A leucine set between two glycines stands out on a loop of the target, a protein from uncultured bacterium extrachromosomal DNA RGI02237. Around it lie arginine-bearing strands, a basic helix and a hydrophobic patch on the N-terminal helix. The binder is an 85-residue minibinder that meets this surface with its helices and a long acidic loop.

Target sequence: MDQFVSQLQAHFDDLLTNGREIAVQVRIFDDGSGMSFEEEYDGIELSEIIDNWMNENTVNHRYSLQTATENRLNFTQVRIPLYDERGRAMDAKRFVNQLRKYLRAEPYKLTTKDSTRGLGMGIIVIGEK

Starting binder: SLSREEVLELFREIRKNPPKIPADRLLFLYMMEDFAAEFGISLDEIVYEVVGDIDDDDDEENSLSNISESDFNEILDRVIAKLEQ

Predicted complex (target, then binder):
Amino acid sequence: MDQFVSQLQAHFDDLLTNGREIAVQVRIFDDGSGMSFEEEYDGIELSEIIDNWMNENTVNHRYSLQTATENRLNFTQVRIPLYDERGRAMDAKRFVNQLRKYLRAEPYKLTTKDSTRGLGMGIIVIGEK
Amino acid sequence: SLSREEVLELFREIRKNPPKIPADRLLFLYMMEDFAAEFGISLDEIVYEVVGDIDDDDDEENSLSNISESDFNEILDRVIAKLEQ
């Protein structure tokens, strides 16, 4: 039993220090408008806006933009905090909800929906009404 | 690392006395992900099988940090069954 406690405690400390790994997909809904991640907001492409947000909100700036197309961003190895600002357990839903709220706010005002699958996949869809 | 039997016994002990606070249930799953994965058991897949998609809504509390005891116990039962094979 002491061996179990020691290994569990070490793993918990690692999660606190390095965050928990998830994947995040950001998609643009195909409504025929031709909207893409190349759309600019005050001179900055939407893909860069989202990449900057990921950099600012991941533990030790750890994430990877694995795939980027005109309508899909696939982030992998995304390190999210174990706890949120209120001390509650962070999950993929709350993490992508934070990005969703950021994109819904000024100056972007994007229509967004989010969802999660299992423990490790967060999904945001932009432009689905 | 933990042996298969040690991981199994830990899941059994928690199943016997599940955490009463939903966030503690989620944290247990986080702590055990890698240990279960060593034996070919994906907690991620089992959680998805039991809970499904958590879709967009206005209720920010609709998240795994509020996982029900019923869903948590089902997840543990499936993990235990796989470890016992």
């Amino acid at each position: 039993m002491d061996q179990f406690v020691s290994q569990l405690q070490a793993h918990f400390d690692d999660l606190l220090t390095n965050g928990r790994e998830i994947a995040v997909q950001v998609r643009i809904f195909d409504d025929g408008s031709g909207m893409s991640f190349e759309e600019e907001y005050d001179g900055i492409e939407l893909s860069e806006i989202i990449d900057n947000w990921m950099n600012e909100n991941t533990v030790n700036h750890r994430y990877s933009l694995q795939t980027a197309t005109e309508n899909r961003l696939n982030f992998t190895q995304v390190r999210i905090p174990l706890y949120d600002e209120r001390g509650r357990a962070m999950d993929a839903k709350r993490f992508v909800n934070q990005l969703r709220k950021y994109l819904r706010a000024e100056p972007y005002k994007l229509t967004t929906k989010d969802s999660t699958r299992g423990l490790g996949m967060g999904i945001i869809v932009i432009g689905e009404k | 690392s933990l042996s298969r039997e040690e991981v199994l016994e830990l899941f059994r002990e928690i199943r016997k006395n599940p955490p009463k606070i939903p966030a503690d249930r989620l944290l247990f799953l986080y702590m055990m992900e890698d240990f279960a994965a060593e034996f070919g058991i994906s907690l991620d897949e089992i959680v998805y099988e039991v809970v499904g998609d958590i879709d967009d809504d206005d209720d920010e509390e609709n998240s795994l940090s509020n996982i029900s005891e019923s869903d948590f116990n089902e997840i543990l039962d499936r993990v235990i069954a796989k470890l016992e094979q």

All structures and binding changes described here are a computational model's predictions, not observations. Each mutant is made from the best design so far, called the parent, and compared with it. Mutations are always in the binder.

## Mutant 1: positions 27 and 47

According to the structural model, tryptophan in place of Leu27 and alanine in place of Val47 greatly decrease binding. On helix 2, Trp27 packs against the target's Leu82, Tyr83 and Ala89, as leucine does. On helix 3, the smaller Ala47 still touches the target's Leu119 but no longer reaches Gly118. Looser packing there may be costly, although this mutant cannot separate the two mutations.

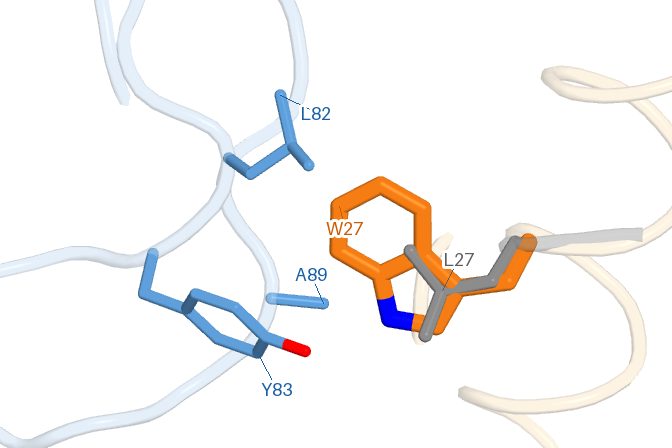
Tryptophan in place of Leu27, with the old side chain gray, the new one orange and the target's Leu82, Tyr83 and Ala89 blue. Here and below, any dashes link polar atoms that lie close in one sampled model; the discussion ignores those that don't recur across predictions.

## Mutant 2: positions 31 and 61

Predicted affinity with phenylalanine in place of Met31 and serine in place of Glu61 turns out lower. Phe31, on helix 2, keeps methionine's contacts with the target's Leu8 and Phe12 and adds His11. In the loop, however, Ser61 gives up the glutamate's salt bridges to the target's Arg88 and Arg94. The lost charge pairing may outweigh any gain in packing.

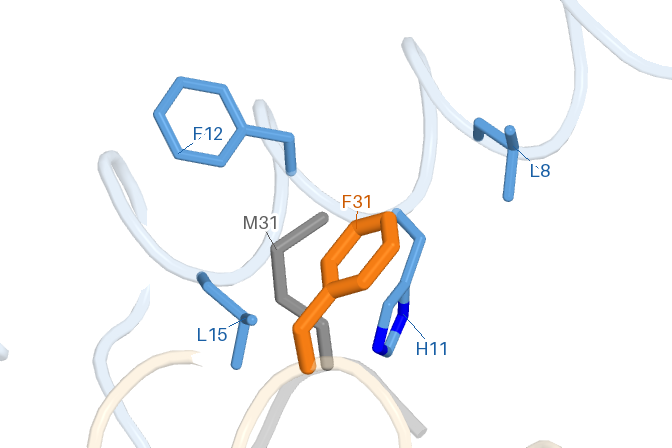
Phenylalanine in place of Met31, beside the target's Leu8, His11, Phe12 and Leu15.

## Mutant 3: positions 53 and 56

The mutant with glutamate in place of Asp53 and glycine in place of Asp56 is predicted to bind more tightly, and it becomes the parent. The longer Glu53 keeps the salt bridge to the target's Arg117 and adds a hydrogen bond to Ser115. Gly56 gives up a salt bridge to the target's Arg100, but retains the backbone pairing with its Asp114 while removing a like charge from beside it. Farther along the loop, binder residues 57, 59 and 62 engage the target's Lys93. Both better reach and reduced repulsion could contribute.

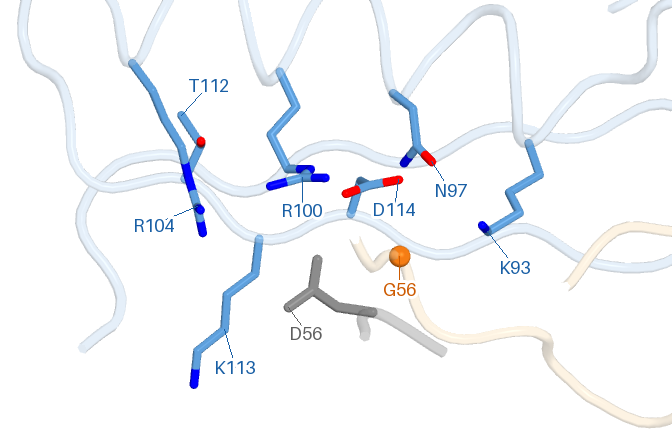
Glycine in place of Asp56, with target residues including Lys93, Arg100, Lys113 and Asp114.

## Mutant 4: positions 33 and 35

In the model, tyrosine in place of Glu33 and aspartate in place of Phe35 decrease binding. Both lie on helix 2. Tyr33 packs against the target's Arg20 and Leu119 but cannot form glutamate's salt bridge to the arginine. Asp35 hydrogen-bonds to the target's His11, whereas the phenyl ring covers both His11 and Leu8. Each mutation plausibly mismatches its surroundings, removing charge beside an arginine or adding it beside a leucine.

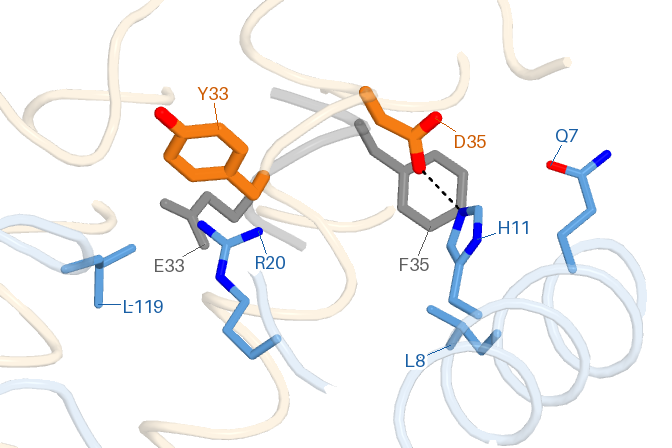
Tyrosine in place of Glu33 and aspartate in place of Phe35, near the target's Leu8, His11, Arg20 and Leu119.

## Mutant 5: positions 33 and 48

Computed affinity with phenylalanine in place of Glu33 and arginine in place of Tyr48 is much lower. Phe33 touches the target's Leu119, but the salt bridge to Arg20 is again absent. On helix 3, Tyr48 rests against the target's Arg117, while Arg48 hardly meets it, perhaps because like charges repel. The binder also shifts on the target, pulling its Leu27 away from the target's Leu82, Tyr83 and Ala89.

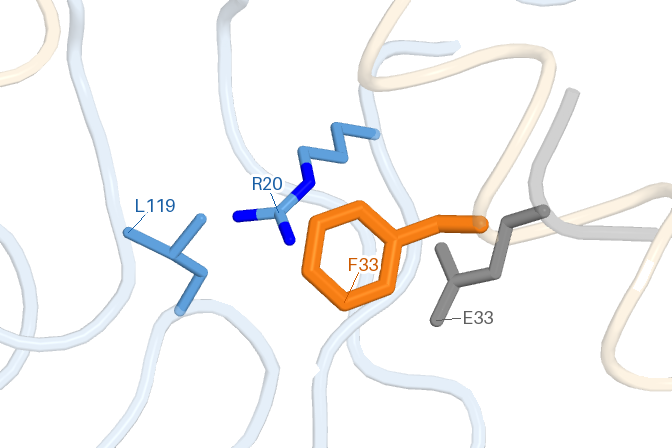
Phenylalanine in place of Glu33, near the target's Arg20 and Leu119.

## Mutant 6: position 43

The variant with glutamate in place of Leu43 is expected to bind far less tightly than the parent. This helix 3 leucine only grazes the target's Leu119, whereas glutamate packs against it. Closer contact need not be favorable: a carboxylate pressed against a hydrocarbon probably sheds water without gaining a polar partner. The binder's N-terminus also loses its hydrogen bonding to the target's Gln7.

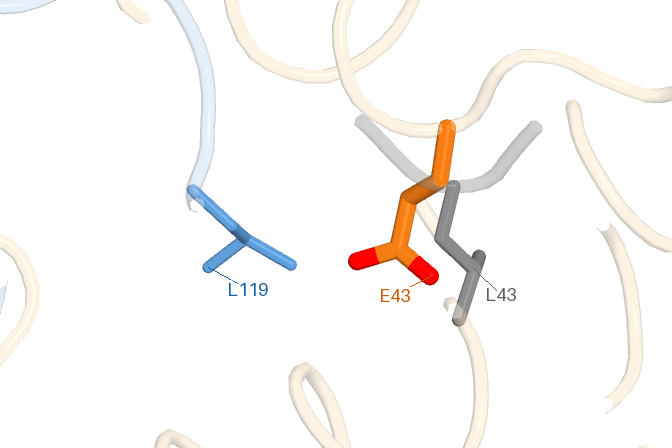
Glutamate in place of Leu43, beside the target's Leu119.

## Mutant 7: positions 35 and 64

According to the model, asparagine in place of both Phe35 and Leu64 sharply decreases binding. Asn35 loses the target's Leu8 and scarcely reaches His11. In the loop, Asn64 keeps the backbone hydrogen bond to the target's Asp91, but trades packing on Leu119 for a hydrogen bond to the Gly118 backbone. That bond appears to be poor compensation for the lost hydrophobic contact.

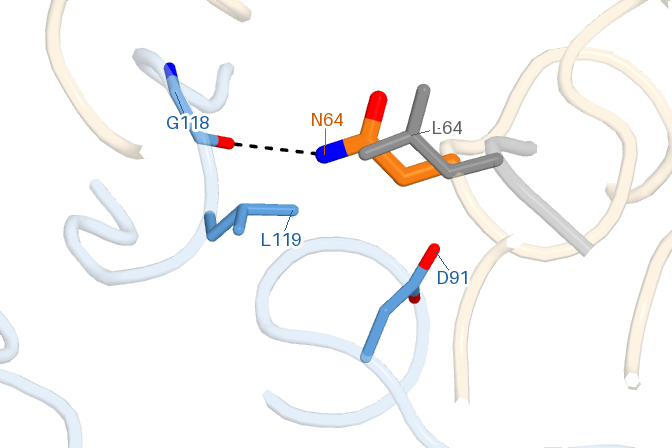
Asparagine in place of Leu64, near the target's Asp91, Gly118 and Leu119.

## Mutant 8: positions 31 and 35

Predicted affinity with valine in place of Met31 and tyrosine in place of Phe35 turns out higher, so both mutations pass into the parent. Val31 lets go of the target's Leu8, keeps Phe12, and gains packing and a backbone hydrogen bond with His11. Tyr35 covers the target's Leu8 and His11 as phenylalanine does. A compact side chain next to a ring may seat helix 2 more snugly, but neither mutation can be credited alone.

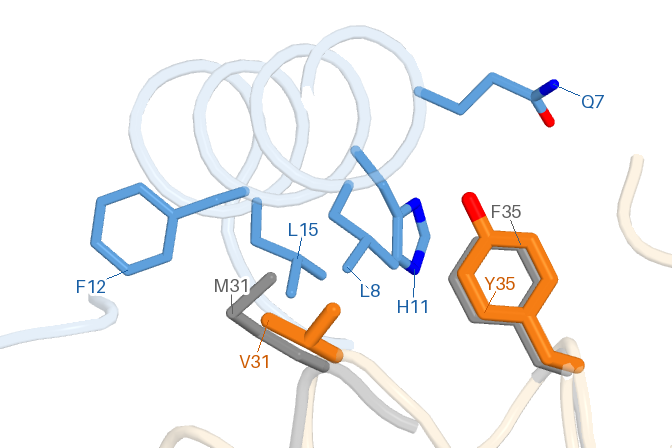
Valine in place of Met31 and tyrosine in place of Phe35, with target residues including Leu8, His11 and Phe12.

## Mutant 9: positions 30 and 62

The mutant with glutamate in place of Tyr30 and arginine in place of Asn62 is predicted to bind much less tightly. Tyr30, on helix 2, packs against the target's Arg20 and Leu82 and hydrogen-bonds to the backbone of Met90. Glu30 gains a salt bridge to that arginine but abandons the other partners. Arg62 loses asparagine's backbone hydrogen bond to the target's Lys93 and brings positive charge toward a basic surface. Either change could be responsible.

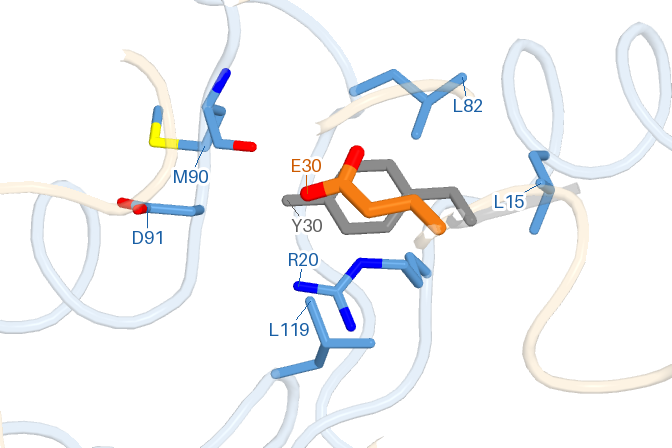
Glutamate in place of Tyr30, with target residues including Arg20, Leu82 and Met90.

## Mutant 10: positions 31 and 60

In the model, leucine in place of Val31 and arginine in place of Glu60 decrease binding. Leu31 keeps valine's contacts and also reaches the target's Leu8. Arg60 finds no lasting partner where glutamate pairs with the target's Arg86 and Arg88, and nearby loop residues release the target's Lys93. Charge reversal is the likelier cause.

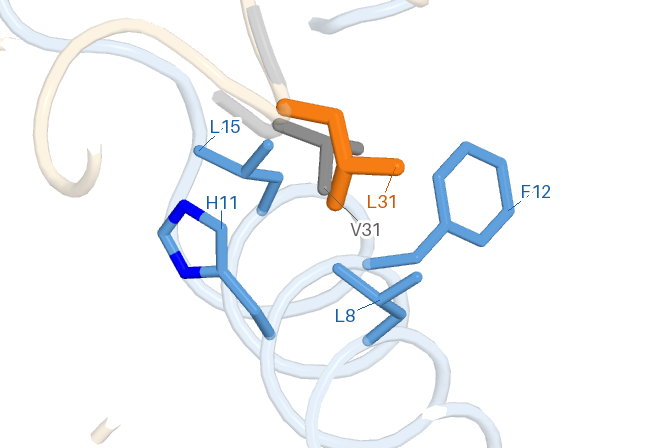
Leucine in place of Val31, beside the target's Leu8, His11, Phe12 and Leu15.

## Mutant 11: positions 6 and 48

Computed affinity with isoleucine in place of Glu6 and methionine in place of Tyr48 is lower. Ile6, on helix 1, still packs against the target's Phe4, and Met48 against its Arg117, so the contacts do not explain the decline. An aromatic face may simply suit arginine better than a flexible chain does.

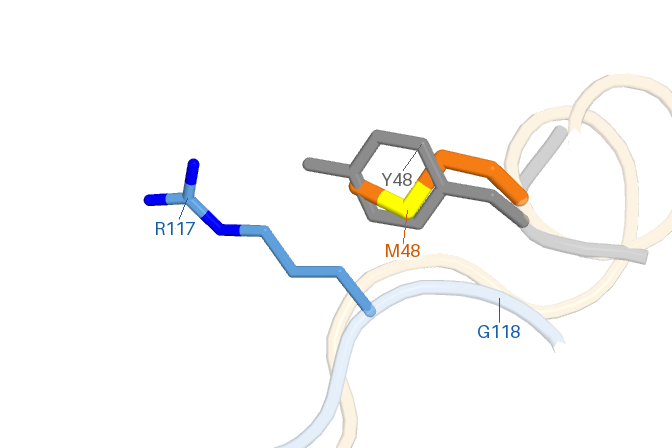
Methionine in place of Tyr48, near the target's Arg117 and Gly118.

## Mutant 12: position 27

The variant with tryptophan in place of Leu27 is predicted to bind more tightly and becomes the parent. Leucine here touches the target's Leu82 and Tyr83. The larger indole also reaches Phe12 and Ala89 and hydrogen-bonds to Tyr83, apparently filling the site better despite some contacts lost elsewhere. This casts suspicion on Ala47 in mutant 1, although the two mutants have different parents.

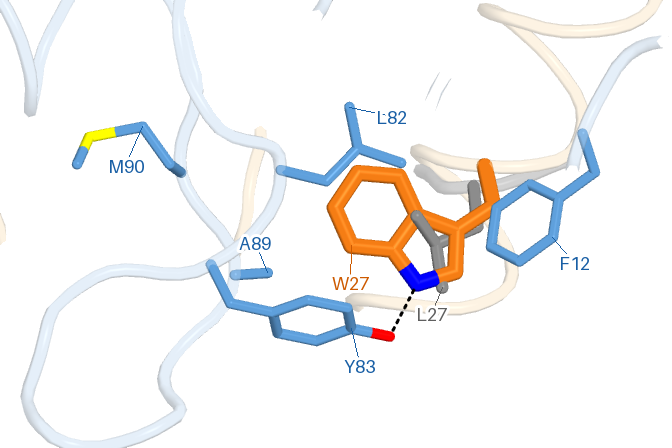
Tryptophan in place of Leu27, among the target's Phe12, Leu82, Tyr83, Ala89 and Met90.

## Mutant 13: positions 30 and 60

According to the model, glutamate in place of Tyr30 and aspartate in place of Glu60 greatly decrease binding. Glu30 loses tyrosine's contacts with the target's Leu119 and Met90. It pairs with the target's Arg20, but the binder's Glu33 stops doing so, suggesting that the acids compete. The shorter Asp60 keeps a salt bridge to the target's Arg88 and loses those to Arg94 and Lys101. Both mutants carrying Glu30 fare poorly, though neither isolates it.

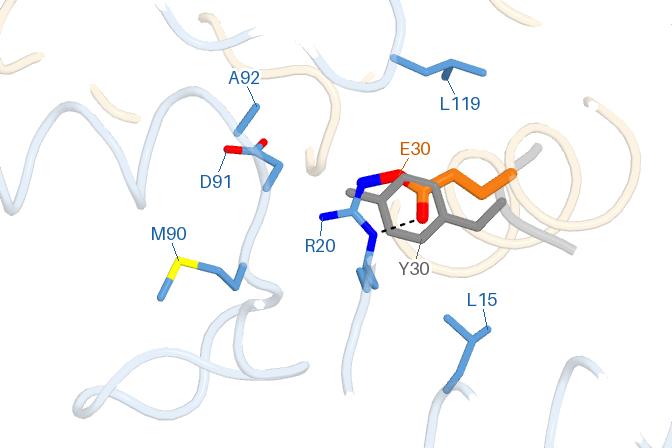
Glutamate in place of Tyr30, with target residues including Arg20, Met90 and Leu119.

## Mutant 14: positions 44 and 70

Predicted affinity with serine in place of Asp44 and glutamate in place of Ser70 turns out lower. Asp44, on helix 3, packs against the target's Gly118 and hydrogen-bonds to the backbone of Leu119 and Gly120. Serine keeps only the bond to Leu119. Position 70, on helix 4, makes no lasting target contact in either form, which points toward position 44.

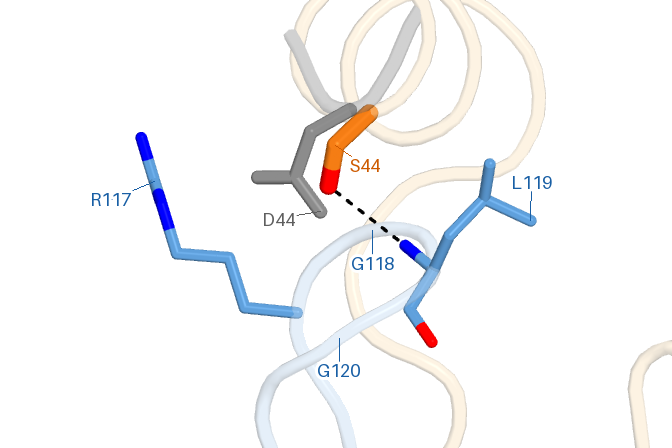
Serine in place of Asp44, beside the target's Arg117, Gly118, Leu119 and Gly120.

## Mutant 15: positions 36 and 64

The mutant with valine in place of Ala36 and methionine in place of Leu64 is expected to bind about as tightly as the parent, which is retained. Position 36, on helix 2, stays clear of the target. Met64 reproduces leucine's contacts with the target's Asp91 and Leu119, suggesting that another hydrophobic chain of similar size can serve here.

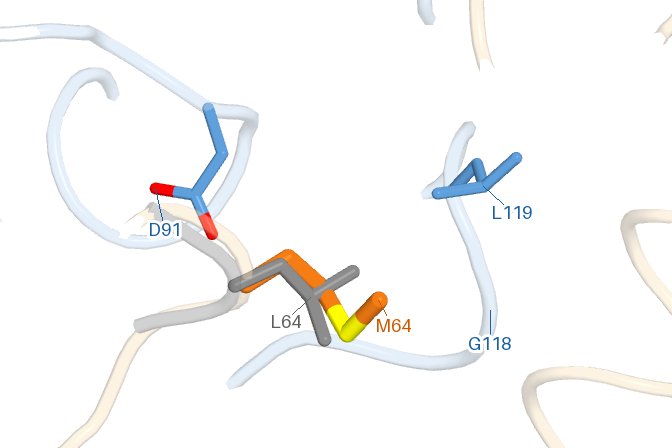
Methionine in place of Leu64, near the target's Asp91, Gly118 and Leu119.

## Mutant 16: position 44

In the model, serine in place of Asp44, now on its own, greatly decreases binding. The contacts with the target's Gly118 and Gly120 again disappear, and the binder's Glu53 loses its salt bridge to the target's Arg117. A carboxylate can accept hydrogen bonds from successive backbone amides, a role that a short hydroxyl probably cannot fill. The contacts do not clearly explain why the loss is milder in mutant 14.

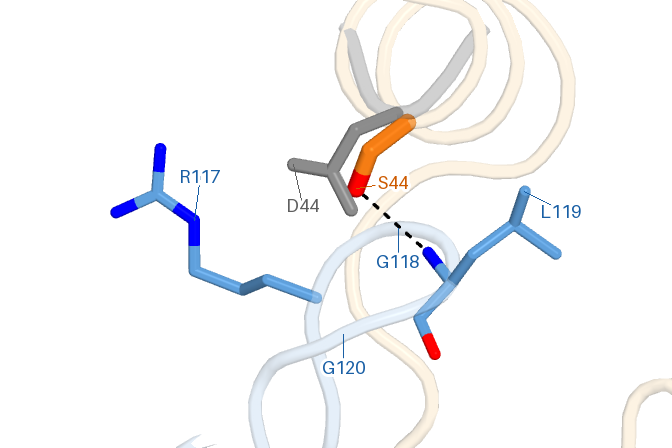
Serine in place of Asp44, next to the target's Gly118, Leu119 and Gly120.

## Mutant 17: positions 34 and 62

Computed affinity with serine in place of Asp34 and tryptophan in place of Asn62 is lower. On helix 2, either residue at position 34 only brushes the target's His11. Trp62 gains a backbone hydrogen bond to the target's Lys93, but its ring finds nothing to pack against. These contacts leave the decline unexplained.

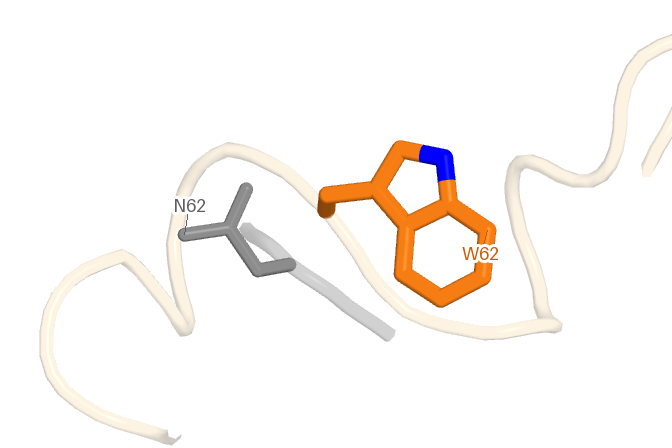
Tryptophan in place of Asn62, with no target residue close enough to be drawn.

## Mutant 18: position 55

The variant with glutamate in place of Asp55 is predicted to bind about as tightly as the parent and is not carried forward. Both acids rest against the target's Ser115, so the added length appears to find no new partner.

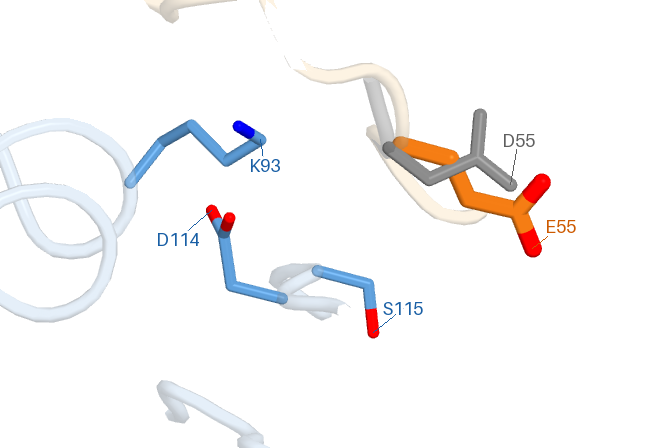
Glutamate in place of Asp55, near the target's Lys93, Asp114 and Ser115.

## What the target wants

The best design is mutant 12, which carries Trp27, Val31, Tyr35, Glu53 and Gly56. Its predicted binding is far stronger than that of the starting binder, and its interface is modelled with confidence.

Final binder: SLSREEVLELFREIRKNPPKIPADRLWFLYVMEDYAAEFGISLDEIVYEVVGEIDGDDDEENSLSNISESDFNEILDRVIAKLEQ

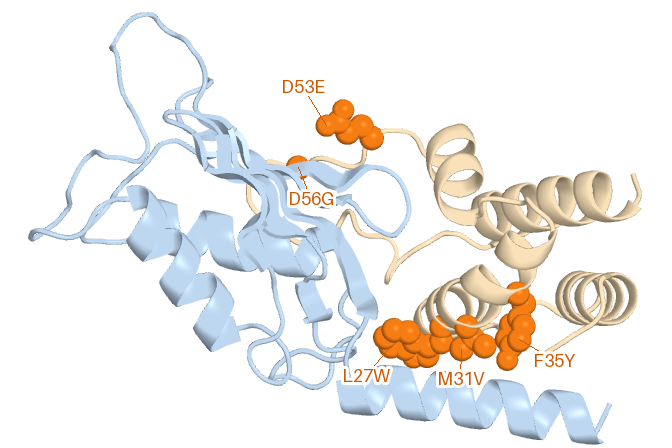
The final complex, with the target pale blue, the binder pale orange and the side chains that differ from the start as orange spheres.

On helix 2, the predictions favor tryptophan at position 27, against the target's Phe12, Leu82 and Tyr83, and a compact hydrophobic residue at 31 paired with an aromatic ring at 35, against its N-terminal helix. Around the target's Arg20, they favor keeping the binder's Tyr30 and Glu33.

At the target's Leu119 loop, they favor aspartate at binder position 44 to grip the backbone, surrounded by hydrophobic side chains: leucine at 43, valine at 47, and leucine or methionine at 64. Tyrosine at 48 and glutamate at 53 suit the target's neighboring Arg117.

The binder's long loop does best when acidic toward the target's arginines and lysines, particularly with glutamate at 60 and 61, but uncharged at 56, beside the target's Asp114. The predictions argue against adding arginine near these basic surfaces, shortening side chains that grip the Leu119 loop, or exchanging hydrophobic packing for a polar contact. The evidence is most direct at positions 27, 43 and 44; the other preferences are inferred from paired mutations.